User: The target is a restriction endonuclease from Pseudomonadota. The site consists of strands, their neighbouring loops and part of a helix.

Target: MKTKTQYIAPMSLWLVVRKRYNERGLFIEPAWVGVGDGKHDGPAIFTSRILAGIYAHMRNKYYASDDSNNWGIISLQKFDLLQHVRACNGKLFCMMTFGFSFEDAHSIIVKTGAPRIRYVPLPFEPPADTDEITFLFNQWAFDFIRNELRSIGLPKYEEELEAIDELSDDEFEATLKLAISRVNVCREPTERDKSLWGVYSPSHEAWISGDEIPCTSPDEHSARMMH

Starting nanobody: EVQVVESGGGLVQPGGSLRLSCAASGFDFDNDMSLLAWYRQAPGNQHERVAVISARGFTSYRDSVKGRFTISRDNAKNTGYLQMNSLKSEDTAVYYCATSQNGVLLNSKGDGYWGQGTQVTVSS

Co-folded model of the target and the binder:
């Protein structure tokens, strides 16, 4: 089915979603992240198919209070951002997600039932009554993400993304199971500085992690560049 | 002020080729947020997006033209191009070049700049 939103980016982008049912019928709910103020929140949009898969898996396993969890992944090309932005009073943030926070070199943090993610927030604020839109994500955000991946030893991670996208469902599921088997989950993180983060690299068959280098906040810089 | 002029349209047989040009004066081709796009409109239809290219060369194509059409831009010449190969009768339309400096293009109304269009007719 063709969406009314088309985007331009250096790689395929992915969302984690679940099907919900209410009195109006079926709708698609994306995993929503942010500071919880309703103004600086939006969908988590993953720069890697496998990271989206890991996020969905962990959310299904650990966010199981009294809700039925059936999180899956879809391509952003199949998701109607215009429909969702209208529900957010004309503005939302695309949370361009590129990694997970680690408690230690072997454990990702899953405190409140979802993995703690590393992301760059990008505002999306189309004109009112927009029927169809083509938009380019801020290129500076992808330069920043590339530099962050370089700082943990993965300067070429973007180059394996096409191969990951082209995996069959069975190959992808096998890759996902391997990734899950090679990381622990920390549900009670310490209060120390949480600068350790990382990603799973299928080409290395390993999680790659490291500390970020202290610098100017990328969120503040990216927000200024978008306007 | 940005001004956009399309050229290169004409009459061609099915299976033929045409190359459209988009001269965009006053447009900052070095802007990383710039987009250059080709739209088309056949009589009785809405404008439809054909192809888009970013300053860094990332592209998007309408499914019906993938593999047949190639969008490109020459920033030094302030010009965009649409190479159209294996033309079919359903490609007959007025083709418009549209530009944006803020990374956004709207299909039926623009906050970008559009030319007056160039006619492409594919007929035996």
């Amino acid at each position: 089915m063709k969406t009314k939103t088309q985007y331009i980016a250096p790689m395929s982008l992915w969302l984690v979603v679940r099907k919900r049912y209410n009195e109006r019928g079926l709708f698609i709910e994306p995993a929503w992240v942010g500071v919880g103020d309703g103004k600086h929140d939006g969908p988590a949009i993953f720069t890697s198919r496998i990271l989206a898969g890991i996020y969905a898996h962990m959310r299904n396993k650990y966010y199981a209070s009294d809700d039925s969890n059936n999180w899956g992944i879809i391509s952003l090309q199949k998701f109607d951002l215009l429909q969702h932005v209208r529900a957010c009073n004309g503005k939302l943030f695309c949370m361009m997600t590129f990694g997970f926070s680690f408690e230690d070199a072997h454990s990702i943090i899953v405190k409140t039932g979802a993995p703690r993610i590393r992301y760059v927030p990008l505002p999306f604020e189309p004109p009112a009554d927009t029927d169809e839109i083509t938009f380019l994500f801020n290129q500076w955000a992808f330069d920043f993400i590339r530099n962050e991946l370089r700082s943990i030893g993965l300067p070429k991670y973007e180059e394996e993304l096409e191969a990951i996208d082209e995996l069959s469902d069975d190959e992808f599921e096998a890759t996902l199971k391997l990734a899950i088997s090679r990381v622990n989950v920390c549900r009670e993180p310490t209060e120390r500085d949480k600068s350790l983060w990382g990603v799973y690299s299928p080409s290395h068959e390993a999680w790659i992690s490291g500390d970020e280098i202290p610098c100017t906040s990328p969120d503040e810089h990216s927000a200024r560049m978008m306007h | 002020e940005v001004q956009v002029v399309e050229s290169g349209g004409g009459l061609v047989q099915p299976g033929g080729s045409l190359r459209l040009s988009c001269a965009a004066s006053g447009f900052d081709f070095d802007n990383d947020m710039s987009l250059l796009a080709w739209y088309r409109q056949a009589p009785g239809n809405q404008h439809e997006r054909v192809a888009v290219i970013s300053a860094r060369g990332f592209t998007s194509y309408r499914d019906s033209v993938k593999g047949r059409f190639t969008i490109s831009r020459d920033n030094a010449k302030n010009t965009g191009y649409l190479q159209m190969n294996s033309l079919k009768s359903e490609d007959t339309a007025v083709y418009y070049c549209a530009t944006s400096q803020n990374g956004v293009l709207l299909n039926s109304k623009g906050d970008g700049y559009w030319g007056q269009g160039t006619q492409v007719t594919v007929s035996s």

How should I read the comparisons?

Advisor: All structures and binding effects here come from prediction, not laboratory tests. Each mutant is compared with the parent sequence, the best design so far. Numbering is sequential along each chain, with no antibody scheme.

User: Binder Gly103, in CDR3, shares a backbone hydrogen bond with target Leu136. If the parent sequence acquires Gly103→Asn, which way would binding move?

Advisor: Sharply downward, by prediction. No reliable pose emerges, perhaps because this backbone pairing leaves little room for a side chain.

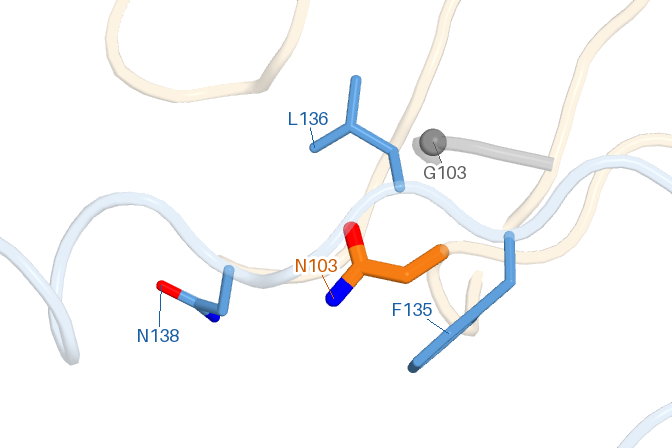
Binder Gly103→Asn, old residue gray and new orange, with target Phe135, Leu136 and Asn138 in blue. These views use one predicted model apiece and draw its polar contacts as dashes; a bond that most other predictions lack is treated as absent in the text.

User: Binder Met33, in CDR1, rests against target Leu136 and Asn138, and CDR3's Leu106 against target Ile133. Does Met33→Glu with Leu106→Ser impair binding?

Advisor: Yes, predicted binding is impaired. Both new residues only graze the target. Lost hydrophobic packing may explain it, though neither change is isolated.

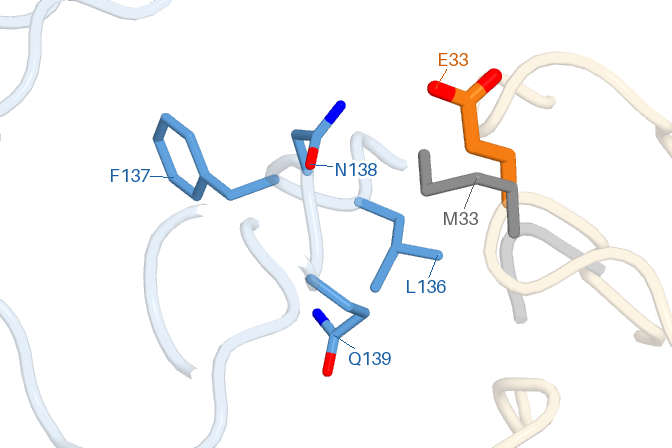
Binder Met33→Glu with target Leu136, Phe137, Asn138 and Gln139.

User: Is Gly103→Leu, at the glycine paired with target Leu136, a neutral change?

Advisor: No, it's predicted to be very detrimental, leaving no dependable pose. Polar and nonpolar replacements both fare badly, suggesting that glycine's size or flexibility matters.

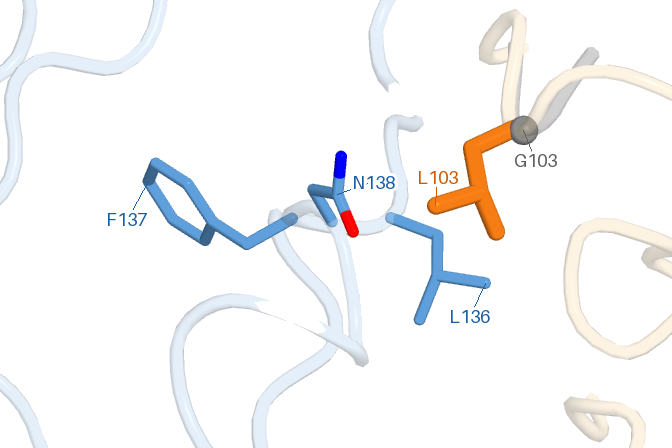
Binder Gly103→Leu overlaid on the parent's pose, with target Leu136, Phe137 and Asn138.

User: Binder Leu35, in CDR1, touches target Leu136, while CDR3's Asn107 contacts and hydrogen-bonds to target Glu132. Does Leu35→Ile with Asn107→Thr do anything to binding?

Advisor: Yes, it weakens predicted binding, and the pose becomes uncertain. Both replacements branch close to the backbone, and either might fit less comfortably.

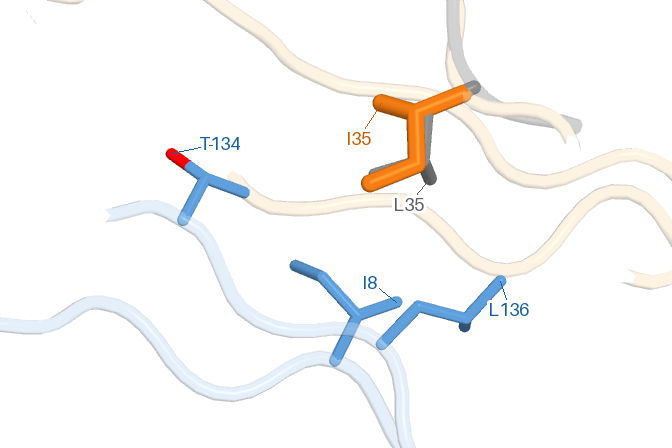
Binder Leu35→Ile with target Ile8, Thr134 and Leu136.

User: Suppose that leucine against target Leu136 changes alone, as Leu35→Trp. Where would binding go?

Advisor: Far downward, the prediction says. No convincing pose forms, possibly because the bulky indole crowds the target strand.

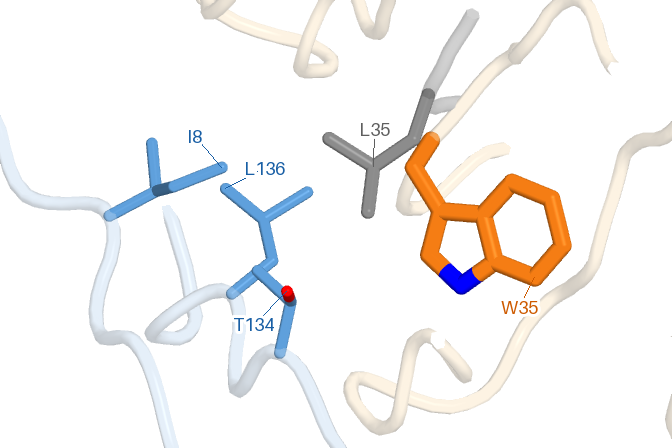
Binder Leu35→Trp with target Ile8, Thr134 and Leu136.

User: Binder Arg56, in CDR2, forms a salt bridge with Asp143 on the target helix, near the target's similarly positive Arg146. Does Arg56→Phe impair binding?

Advisor: Yes, predicted binding suffers severely, and placement is uncertain. Losing the salt bridge probably outweighs any relief from charge repulsion.

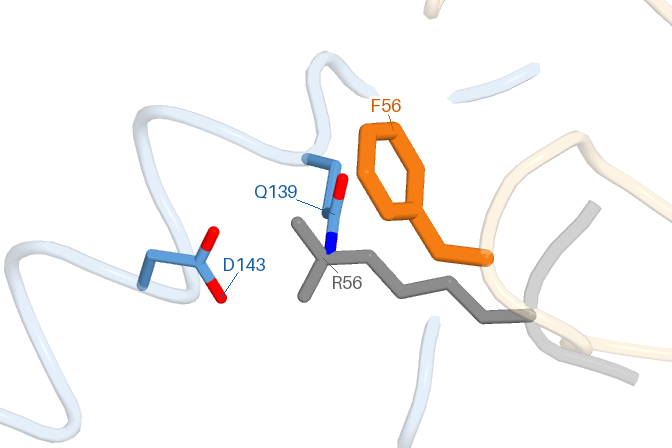
Binder Arg56→Phe with target Gln139 and Asp143.

User: Binder Val52, in CDR2, touches target Ile8 and Thr134, and binder Asn107 bonds to target Glu132. Is Val52→Ile with Asn107→Thr neutral?

Advisor: No, it's computed to be detrimental. Threonine preserves the hydrogen bond, but isoleucine loses target Ile8. Binder framework residue Arg49 also loses its contact with target Gln6 and its salt bridge to Glu132. Either change could be disturbing this patch.

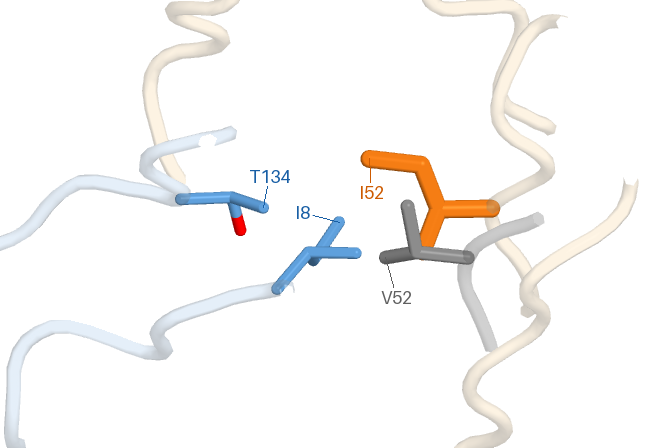
Binder Val52→Ile with target Ile8 and Thr134.

User: Binder Phe58, in CDR2, leans on target Pro10. Does Phe58→Leu affect binding at all?

Advisor: Yes, it strengthens predicted binding and joins the parent sequence. Leucine reaches target Ile8, Ala9 and Pro10, although binder Arg49 loses target Gln6 and binder Val52 loses target Ile8. A flexible aliphatic chain may follow this nonpolar patch better than a flat ring.

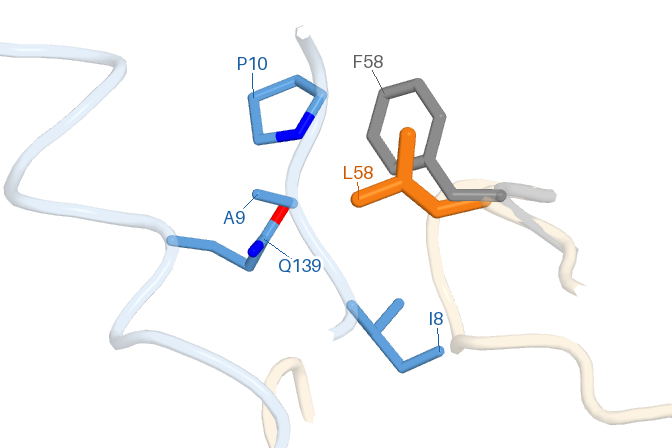
Binder Phe58→Leu with target Ile8, Ala9, Pro10 and Gln139.

User: Binder Val52 now rests on target Thr134, and binder Leu106 on target Ile133. With Val52→Ala and Leu106→Thr, which way would binding move?

Advisor: Upward, by prediction, so both carry forward. Alanine only brushes the target, while threonine meets target Thr130. Binder Arg49, Ser60 and Val104 gain packing against target Gln6, Ile8 and Pro127 respectively, though some other packing is lost. Smaller residues may let their neighbours settle in, but the credit belongs to the pair.

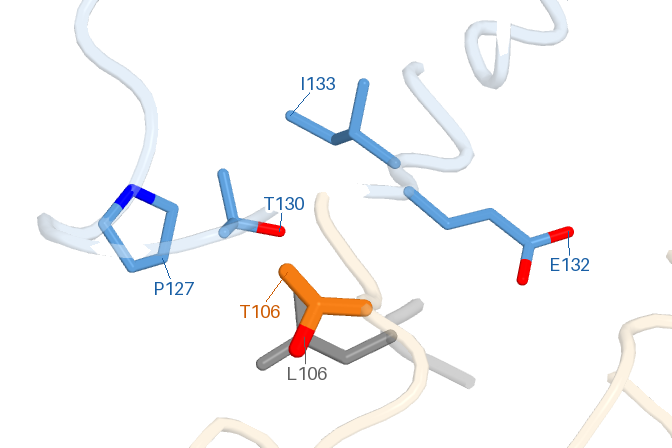
Binder Leu106→Thr with target Pro127, Thr130, Glu132 and Ile133.

User: Does Thr106→Ser, at that contact with target Thr130, impair binding?

Advisor: No, predicted binding is left about the same, and the parent sequence keeps threonine. Serine holds the contact, so the methyl group seems dispensable. Binder Arg49 gains packing against target Glu132, while binder Val104 loses target Ile133.

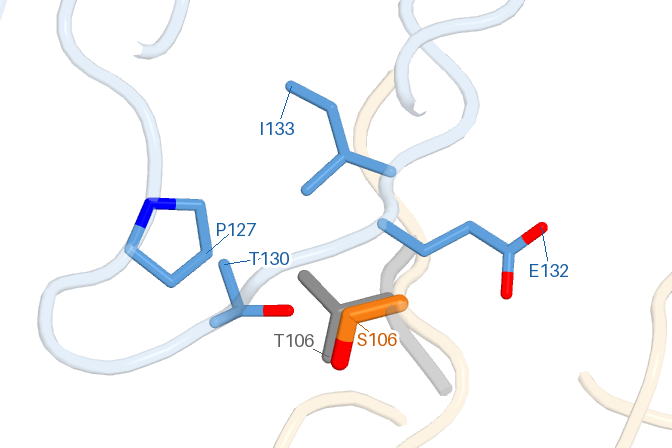
Binder Thr106→Ser with target Pro127, Thr130, Glu132 and Ile133.

User: Binder Ser60, in CDR2, hydrogen-bonds to target Gln6 and touches Ile8. Is Ser60→Trp neutral?

Advisor: No, it's expected to be detrimental. Tryptophan bonds to and lies against target Gln6 but gives up Ile8. Binder Thr106 loses target Thr130, although binder Asn107 gains a hydrogen bond to target Glu132. The bulk may shift how the nanobody sits.

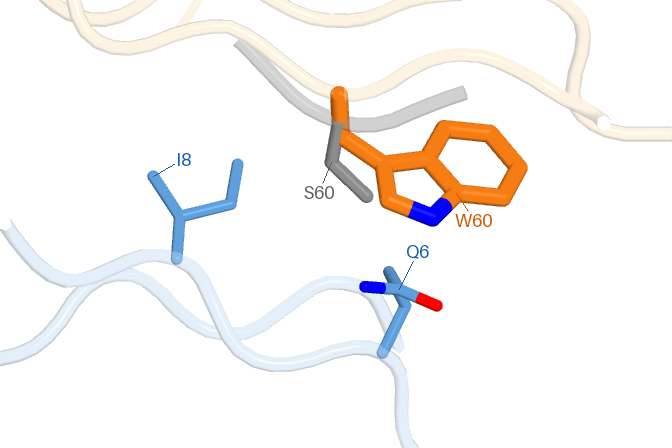
Binder Ser60→Trp with target Gln6 and Ile8.

User: In CDR2, Ser54 touches target Leu136, and Leu58 covers target Ile8, Ala9 and Pro10. Does Ser54→Lys with Leu58→Thr do anything?

Advisor: Yes, it greatly weakens modelled binding, with no trustworthy pose. Lysine may force a charge against a nonpolar surface, or threonine may cover its patch poorly. Their effects can't be separated here.

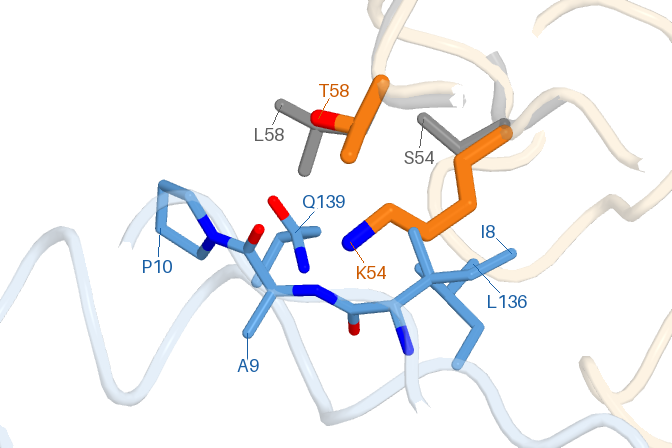
Binder Ser54→Lys and Leu58→Thr overlaid on the parent's pose, with target Ile8, Ala9, Pro10 and Leu136.

User: Binder Asp32, in CDR1, skims target Leu136, Gln139 and Trp140. Binder Arg56 touches target Gln139 and pairs with Asp143. Where would Asp32→Gly with Arg56→Tyr take binding?

Advisor: Steeply downward, according to the prediction. Glycine just grazes target Leu136, while tyrosine keeps target Gln139 but has no salt bridge. That echoes the phenylalanine mutant, though glycine could contribute.

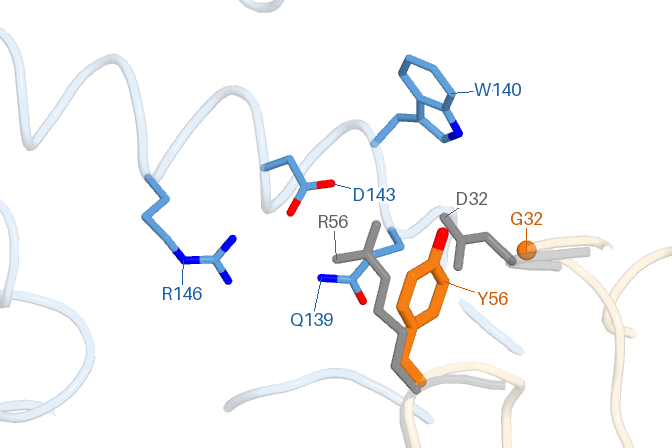
Binder Asp32→Gly and Arg56→Tyr with target Gln139, Trp140, Asp143 and Arg146.

User: Take that same arginine and the threonine touching target Thr130. Does Arg56→Lys with Thr106→Ser impair binding?

Advisor: Yes, computed binding is impaired. Lysine retains the bridge to target Asp143 but loses Gln139. Serine's contacts become faint, while binder Asn107 gains a backbone hydrogen bond with target Glu132. Since the serine change alone is neutral, lysine is the likelier cause, suggesting that arginine's shape matters alongside its charge.

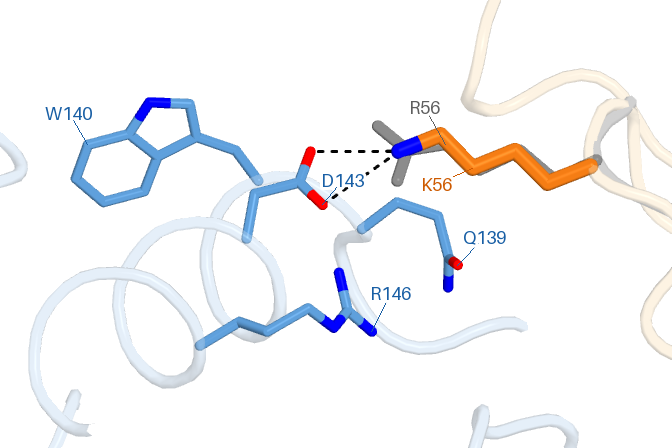
Binder Arg56→Lys with target Gln139, Trp140, Asp143 and Arg146.

User: Binder Ala52 hardly reaches target Ile8 and Thr134. Is Ala52→Arg neutral?

Advisor: No, it's predicted to be highly detrimental, and no pose is credible. Light contact need not mean spare room, and a long, charged side chain probably doesn't fit here.

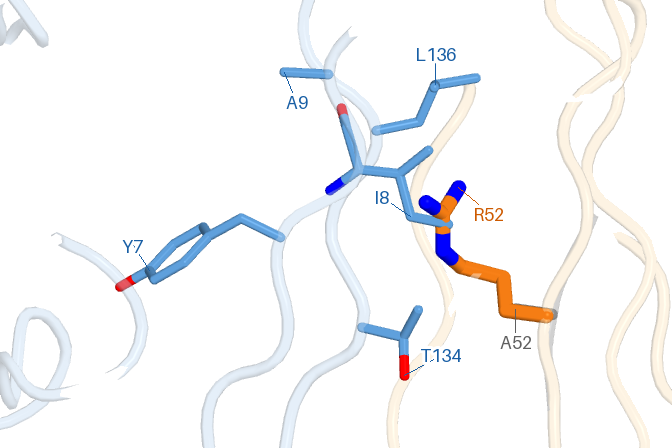
Binder Ala52→Arg overlaid on the parent's pose, with target Ile8, Thr134 and Leu136.

User: In CDR3, Gly110 has no consistent target contact, and Asp111 only brushes target Pro127. Does Gly110→Ser with Asp111→His do anything to binding?

Advisor: Yes, it strengthens predicted binding, and both changes are kept. Histidine lies against target Pro127 and hydrogen-bonds to Asp129, which serine grazes. Binder Ser60 gains packing against target Gln6 and binder Asn107 bonds to target Glu132, while binder Val104 loses target Ile133. Replacing a negative charge near this acidic loop plausibly helps, though serine may also matter.

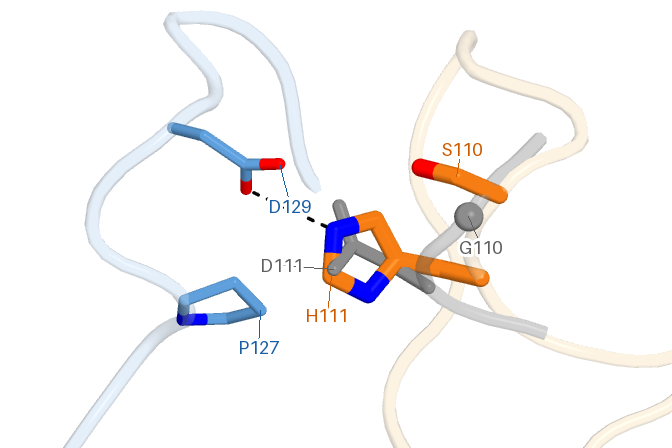
Binder Gly110→Ser and Asp111→His with target Pro127 and Asp129.

User: Which design is best overall?

Advisor: The one carrying Val52→Ala, Phe58→Leu, Leu106→Thr, Gly110→Ser and Asp111→His. It is predicted to bind far better than the start, with a confidently modelled interface.

Its sequence: EVQVVESGGGLVQPGGSLRLSCAASGFDFDNDMSLLAWYRQAPGNQHERVAAISARGLTSYRDSVKGRFTISRDNAKNTGYLQMNSLKSEDTAVYYCATSQNGVLTNSKSHGYWGQGTQVTVSS

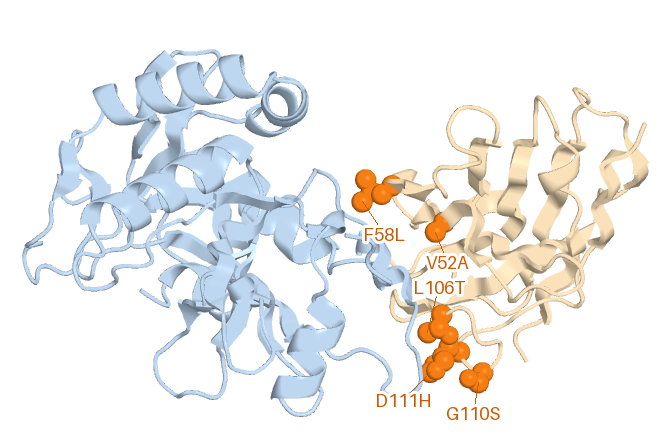
The final complex, target pale blue and binder pale orange, with side chains that differ from the start as orange spheres.

User: What does this target want from a binder?

Advisor: The predictions favor CDR3 backbone pairing, with binder Gly103 and Leu105 bonded to target Leu136 and Thr134, plus arginine at binder position 56 facing target Asp143. Binder Arg49 and Asn107 supply polar contacts to target Glu132, and binder Met33 packs against target Phe137 and Asn138.

They also favor leucine at binder position 58 for the target's Ile8 to Pro10 patch, along with retaining binder Leu35 and Ser60. Paired changes support a small residue at binder position 52, threonine at 106 (serine does about as well), and Ser110 with His111 beside the target's acidic loop.

They argue against replacing binder Gly103 or Arg56, placing tryptophan at 35 or 60, putting arginine at 52, or combining lysine at 54 with threonine at 58.